Substitutions in a nanobody against the chaperone NapD

The target is NapD from Endozoicomonas montiporae, a chaperone of the family that assists maturation of periplasmic nitrate reductase.

Target sequence: MKHSTIDPVNDKAFTIAGLVVHTLPGCSASVADTLNGFAGVEVHQADPTGKLVVTVEEQAGEKTMIDTISRINQTQGVMSAALVYSHQGTED

Starting nanobody (VHH): QVQLVESGGGLVQVGGSLRLSCVVSGSDFDIKVIGWYRQAPGKRREMVADILPFGRTVYAGSVKGRFTISRDNAKKTSYLQMNNVKPEDTGVYYCRLEAIRDYWGQGTQVTVSS

A model of the two together, with the target as the first chain:
Amino acid sequence: MKHSTIDPVNDKAFTIAGLVVHTLPGCSASVADTLNGFAGVEVHQADPTGKLVVTVEEQAGEKTMIDTISRINQTQGVMSAALVYSHQGTED
Amino acid sequence: QVQLVESGGGLVQVGGSLRLSCVVSGSDFDIKVIGWYRQAPGKRREMVADILPFGRTVYAGSVKGRFTISRDNAKKTSYLQMNNVKPEDTGVYYCRLEAIRDYWGQGTQVTVSS
Repeated sequence: MKHSTIDPVNDKAFTIAGLVVHTLPGCSASVADTLNGFAGVEVHQADPTGKLVVTVEEQAGEKTMIDTISRINQTQGVMSAALVYSHQGTED
Repeated sequence: QVQLVESGGGLVQVGGSLRLSCVVSGSDFDIKVIGWYRQAPGKRREMVADILPFGRTVYAGSVKGRFTISRDNAKKTSYLQMNNVKPEDTGVYYCRLEAIRDYWGQGTQVTVSS
């Protein structure tokens, strides 16, 4: 596969958001399992106090980020989902 | 208070190497994006490299293969290894902690001489 210095479509672009999710007491493991089932969502850390560190990724041209974050907020056991960062990049 | 302190700048000959450091205090460094930007005289500040909390990196095309960004979460520190430097790499290098609001360091000067 040849890499070009010109990527006119930029089809390797991505947007990734980092979130801190707080769950209701006793719900962190079940919420983490649920969130890991969402497309583009990965739970990287989950502690017993109900704090989850979560990423949500979408590809260039997709407009799923807001809907996915909304779905996280509506998940049973989720008290809040706070955006930490939103970053655009290009896969190499 | 969030503070970012860059160090390691200085004079370096064309083709040489230099390592910049950025120490971050007062924030959850481990879960945030950290990056390096630079500004040459008369130019806009431009992205050089970013590193995401879980290891993914992004580089400006002009530095790919020559610069390497890394992070040490235990030390709350990001490094920018600059190899095979060119005159166009001259500028003030800033680290950036990317969150809902961005935090910036005061910058460290890198000067590439022939």

The site lies mostly on the target's β-strands. It includes F14, I16, H44, V53, T55, E57 and the stretch from L83 to H87, with the acidic loop residues E91 and D92 at its edge. Residues are numbered sequentially along each chain, not by an antibody scheme.

Nothing here has been measured at the bench: the structures and all effects on binding are computed. Every substitution is in the nanobody, and each mutant is built on and compared with the reference, meaning the best design so far, initially the starting one.

1. Is F54L tolerated without loss of affinity? Prediction: No, much affinity is lost. In the reference, F54 of CDR2 lies against the target's H44, V53 and T55. With leucine, the nanobody has no reliable modelled pose. Leucine is hydrophobic too, so this patch probably needs the breadth of a flat ring.

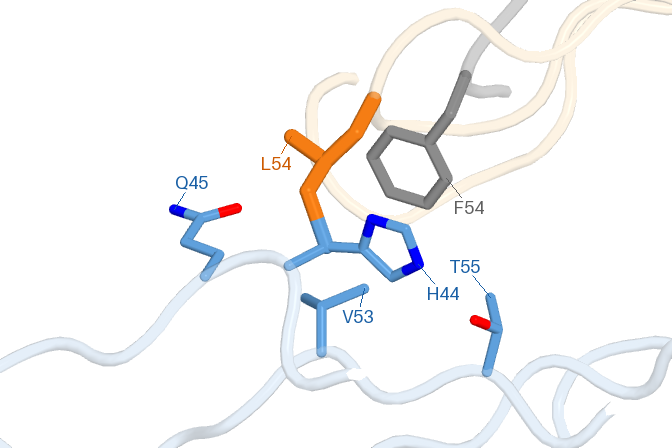
F54L beside the target's H44, Q45, V53 and T55, with the old side chain in gray, the new one in orange and target residues in blue. Here and below, any dashes link polar atoms that lie close in one sampled model; the description keeps to bonds found in a majority of the models.

2. Which direction does affinity for the target move with L52Q? Prediction: Sharply downward. L52 in CDR2 rests on the target's I16 and H87, whereas the glutamine mutant cannot be placed with confidence. A polar amide is likely a poor replacement here, since burying it without hydrogen-bond partners costs energy.

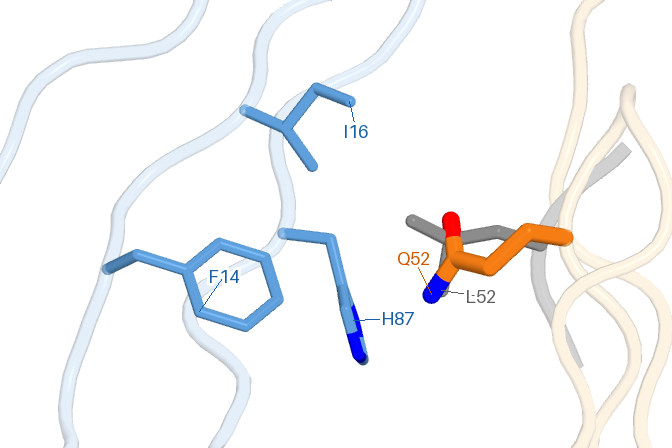
L52Q with the target's F14, I16 and H87.

3. Is binding lost with D50S? Prediction: No, it is roughly preserved. D50 in CDR2 leans on the target's H87, which the shorter serine only grazes. Neither the charge nor the fuller contact seems essential. With no clear gain, the reference keeps its aspartate.

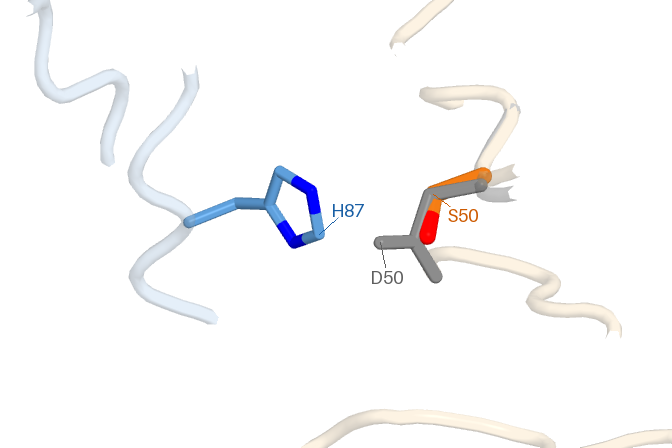
D50S next to the target's H87.

4. Would I31L+I100T be considered an affinity-maturing change? Prediction: No, it erodes affinity severely. I31 in CDR1 contacts the target's V53 and V84. I100 in CDR3 covers the target's L83 and forms a backbone-to-backbone hydrogen bond with V84. The mutant has no dependable pose. One substitution reshapes a hydrophobic contact and the other makes one smaller and more polar, and either could be responsible.

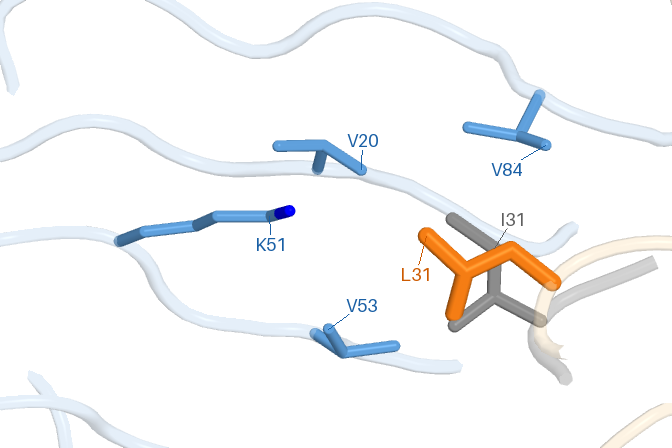
I31L among the target's V20, K51, V53 and V84.

5. Is V33S+A99G predicted to be the better binder? Prediction: No, far worse. V33 in CDR1 sits against the target's Y85 and H87, while A99 in CDR3 brushes the target's V84 and Y85. No convincing complex emerges for the mutant. Serine gives up nonpolar surface and glycine may loosen the loop, but their effects cannot be separated.

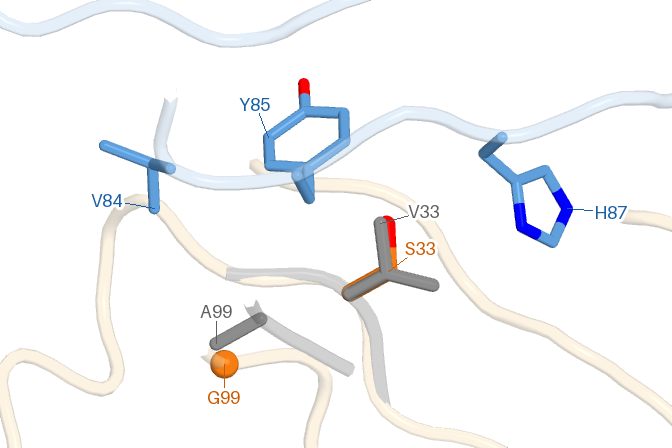
V33S+A99G laid onto the earlier design's pose, near the target's V84, Y85 and H87.

6. Is I34M+I100L tolerated without loss of affinity? Prediction: Yes, and affinity even improves. L100 keeps the contact with the target's L83 and the backbone hydrogen bond to V84, and now also packs against V84. Position 34 in CDR1 makes no lasting target contact with either side chain. Leucine's different branching may suit this strand, though methionine could help from within the nanobody. Both substitutions enter the reference.

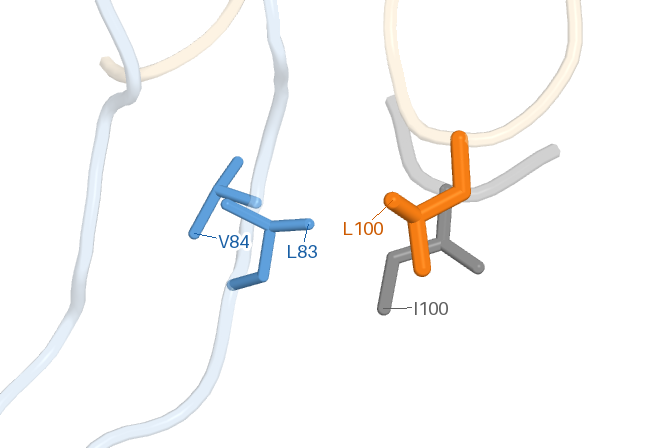
I100L against the target's L83 and V84.

7. Which direction does affinity move with V58Y? Prediction: Downward. In the current reference, V58 of CDR2 meets the target's F14. Tyrosine loses that contact and only skims the target's H87 and T90. The larger ring apparently cannot settle where the compact valine fits, and the reference is unchanged.

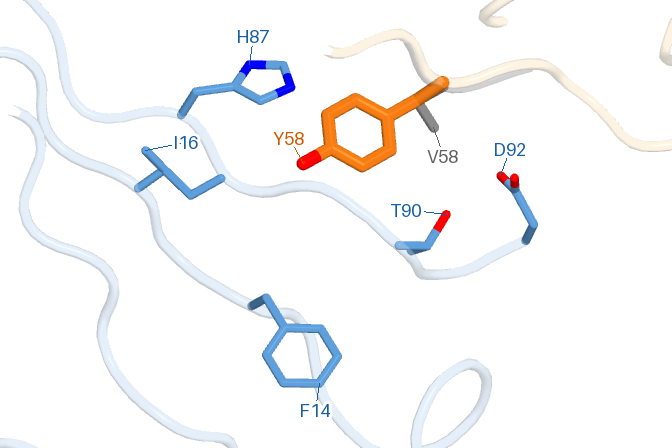
V58Y with the target's F14, I16, H87, T90 and D92.

8. Is binding lost with F54M+Y59F? Prediction: Yes, binding declines. M54 still reaches the target's H44 but leaves V53 and T55, while position 59 in CDR2 stays in marginal contact with the target's D92. Elsewhere, the nanobody's D50 gains a hydrogen bond to the target's H87, and its L100 stops packing on V84. Losing the ring at 54 is a plausible cause, in line with F54L, though Y59F may contribute.

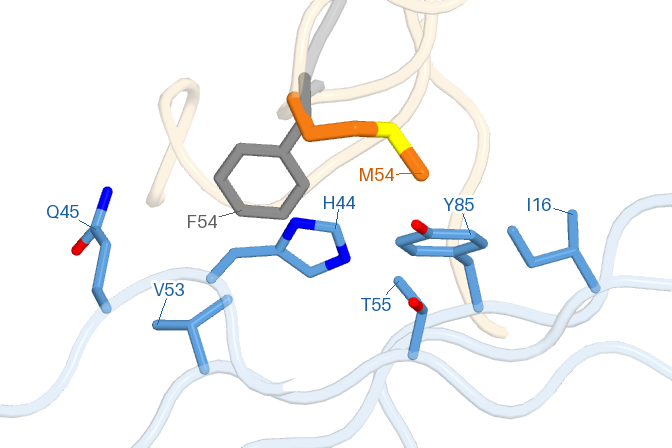
F54M with the target's I16, H44, Q45, V53, T55 and Y85.

9. Would L52T count as an affinity-maturing change? Prediction: No, it erodes affinity heavily. Replacing the leucine that spans the target's I16 and H87 again leaves the pose uncertain. Threonine is shorter than leucine and glutamine is longer, but both are polar, which suggests that this position needs a hydrophobic side chain.

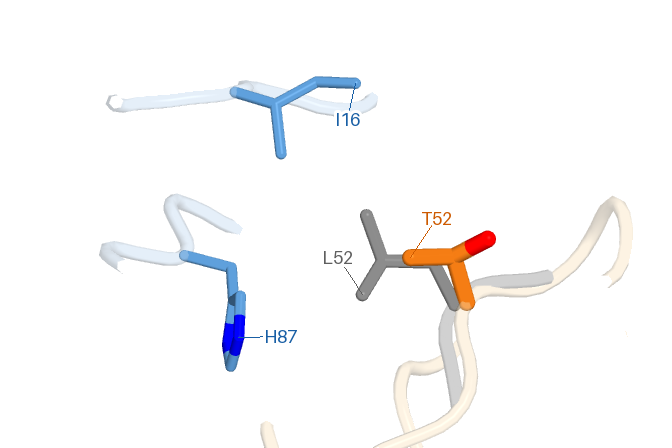
L52T laid onto the earlier design's pose, beside the target's I16 and H87.

10. Is I31L+Y59N predicted to be the better binder? Prediction: No, much worse. In the reference, I31 presses on the target's V84 and Y59 scarcely reaches the target's D92. The mutant finds no trustworthy placement. I31L has now appeared in two such pairs, hinting that isoleucine's shape matters, but it has not been tested alone.

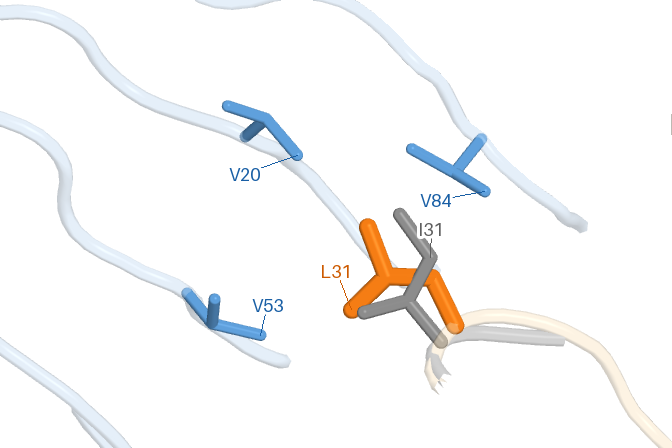
I31L near the target's V20, V53 and V84.

11. Is F54H+R56I tolerated without loss of affinity? Prediction: No, the loss is large. F54 covers the target's H44, V53 and T55, and its CDR2 neighbour R56 lies on the target's F14 and forms a salt bridge with E57. The mutant's pose is unresolved. Histidine offers a smaller, more polar ring and isoleucine cannot pair with an acid, so both could hurt.

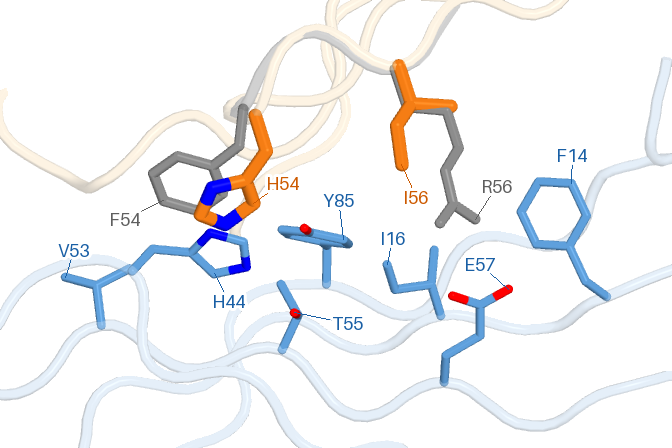
F54H+R56I laid onto the earlier design's pose, with the target's F14, H44, V53, T55 and E57.

12. Which direction does affinity move with K32D+D50W? Prediction: Steeply downward. K32 in CDR1 lies against the target's V84, and D50 against the target's H87. No credible pose remains after the change. Aspartate brings a charge close to a hydrophobic surface, and tryptophan may crowd a position that accepts serine, but neither is isolated as the cause.

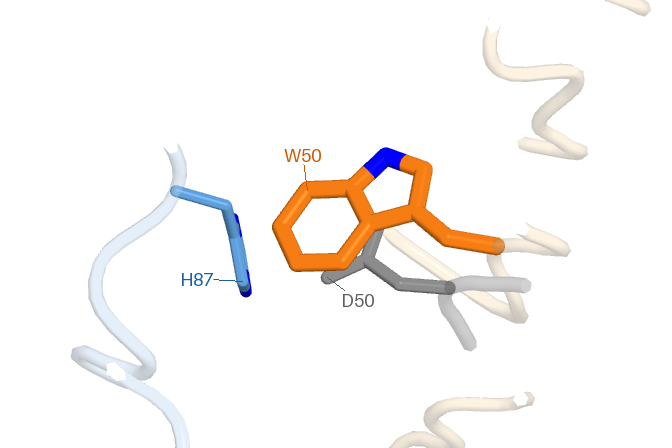
D50W beside the target's H87.

13. Is binding lost with K32L? Prediction: No, it is strengthened. Leucine packs on the target's V84, as lysine does. The partner is the same, so the gain probably comes from chemistry: a wholly nonpolar side chain can cover valine without drawing a charge away from water. K32L joins the reference.

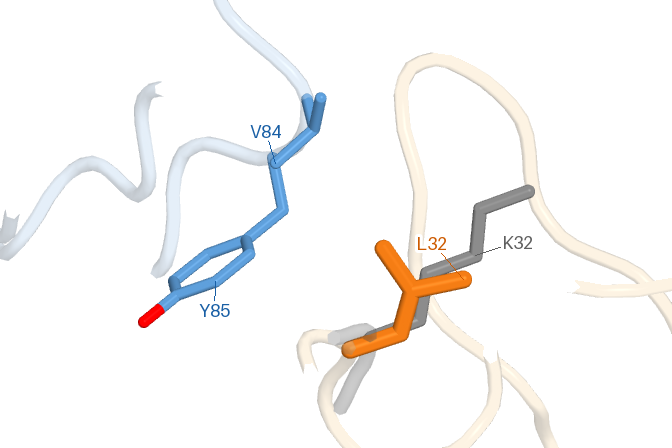
K32L with the target's V84 and Y85.

14. Would T57I be considered an affinity-maturing change? Prediction: Yes, it matures affinity. Neither threonine nor isoleucine at this CDR2 position touches the target consistently, and the adjacent R56 loses its packing on the target's F14. The contacts do not explain the gain. T57I is carried into the reference.

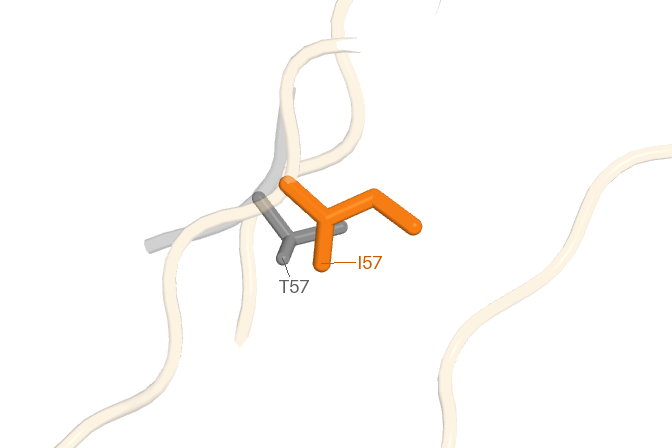
T57I, with no target residue close enough to be drawn.

15. Is V33R+R56K predicted to be the better binder? Prediction: No, far worse. V33 nestles against the target's Y85 and H87, and R56 now forms salt bridges with the target's E57 and E91. The mutant cannot be docked reliably. Arginine may be too long and polar for position 33, while lysine keeps the charge at 56 but lacks arginine's broad hydrogen-bonding head. Either may account for the drop.

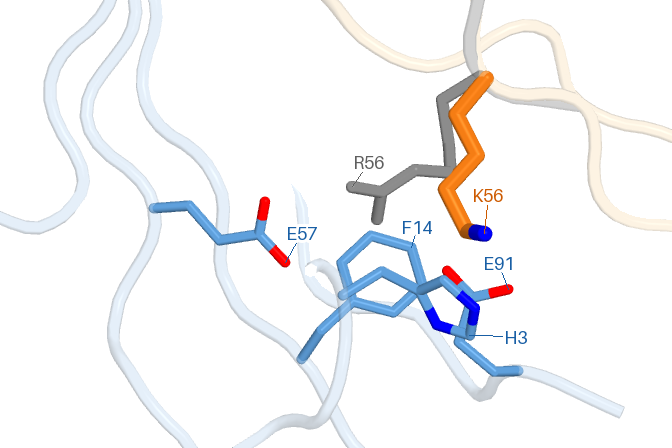
V33R+R56K in the earlier design's pose, showing R56K with the target's H3, F14, E57 and E91.

16. Is A99I tolerated without loss of affinity? Prediction: No, affinity falls sharply. A99 lightly touches the target's V84, Y85 and S86, yet the larger isoleucine grazes only V84. The nanobody's R56 regains the target's F14, to no net benefit. Such light contacts hardly explain so large a loss, though a branched side chain might disturb CDR3 next to its backbone bond with the target.

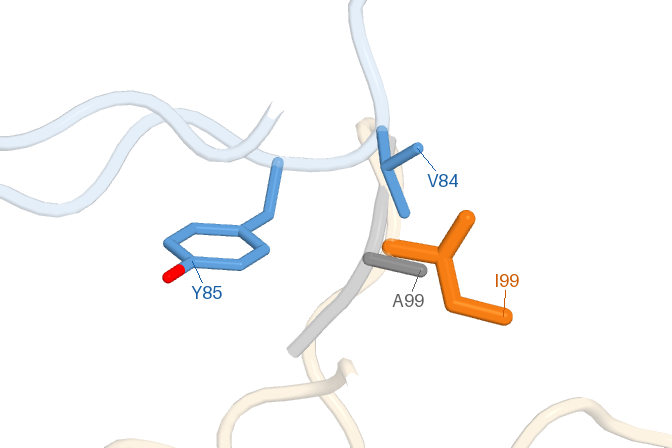
A99I near the target's V84 and Y85.

17. Which direction does affinity move with L32S+F54Y? Prediction: Far downward. L32, which in this reference packs on both V84 and Y85 of the target, becomes a serine with no stable contact. Y54 retains the target's H44, V53 and T55, and the nanobody's I31 and R56 pick up the target's V84 and F14, respectively. The lost hydrophobic cover at 32 is the likelier cause, although tyrosine's hydroxyl could also carry a cost.

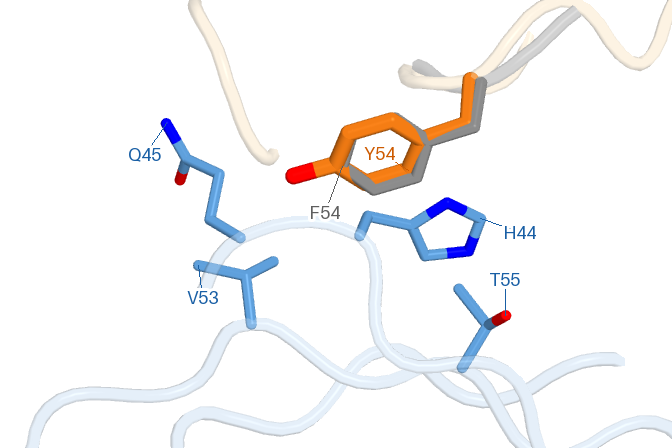
F54Y with the target's H44, Q45, V53 and T55.

The best design overall is the reference from mutant 14, which carries K32L+I34M+T57I+I100L. It is predicted to bind far better than the starting nanobody, and its interface is modelled with confidence.

Final sequence: QVQLVESGGGLVQVGGSLRLSCVVSGSDFDILVMGWYRQAPGKRREMVADILPFGRIVYAGSVKGRFTISRDNAKKTSYLQMNNVKPEDTGVYYCRLEALRDYWGQGTQVTVSS

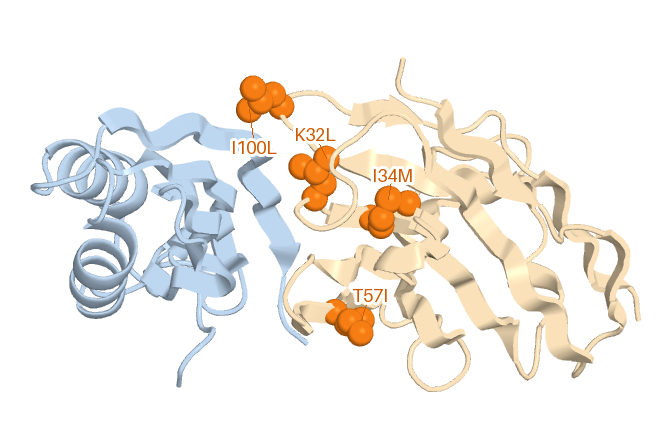
The whole final complex, with the target in pale blue, the nanobody in pale orange and the side chains that differ from the start as orange spheres.

What does this target want from a binder? The predictions favor hydrophobic cover along its strand from L83 to H87. The nanobody supplies this with L32 on V84 and Y85, V33 on Y85 and H87, P53 on Y85, and L100 on L83 and V84, where it also makes a backbone hydrogen bond. On the neighbouring surface, the predictions favor phenylalanine at 54 for the target's H44, V53 and T55, leucine at 52 for I16 and H87, and a compact valine at 58 for F14. The nanobody's I31, on the target's V53, is probably worth keeping.

Polar contacts complete the modelled interface: the nanobody's R56 pairs with the target's E57 and E91, its K64 pairs with D92, and its E98 hydrogen-bonds to H87. Of these, only R56 is varied, and never alone. Away from the target, I57 is favored, as is M34 in combination with L100.

The predictions argue against polar side chains at nanobody position 52, aliphatic ones in place of the ring at 54, and added bulk at 58 or 99. On the weaker evidence of paired substitutions, they also discourage polar or charged residues at 32, 33 and 100, and tryptophan at 50, where serine makes little difference.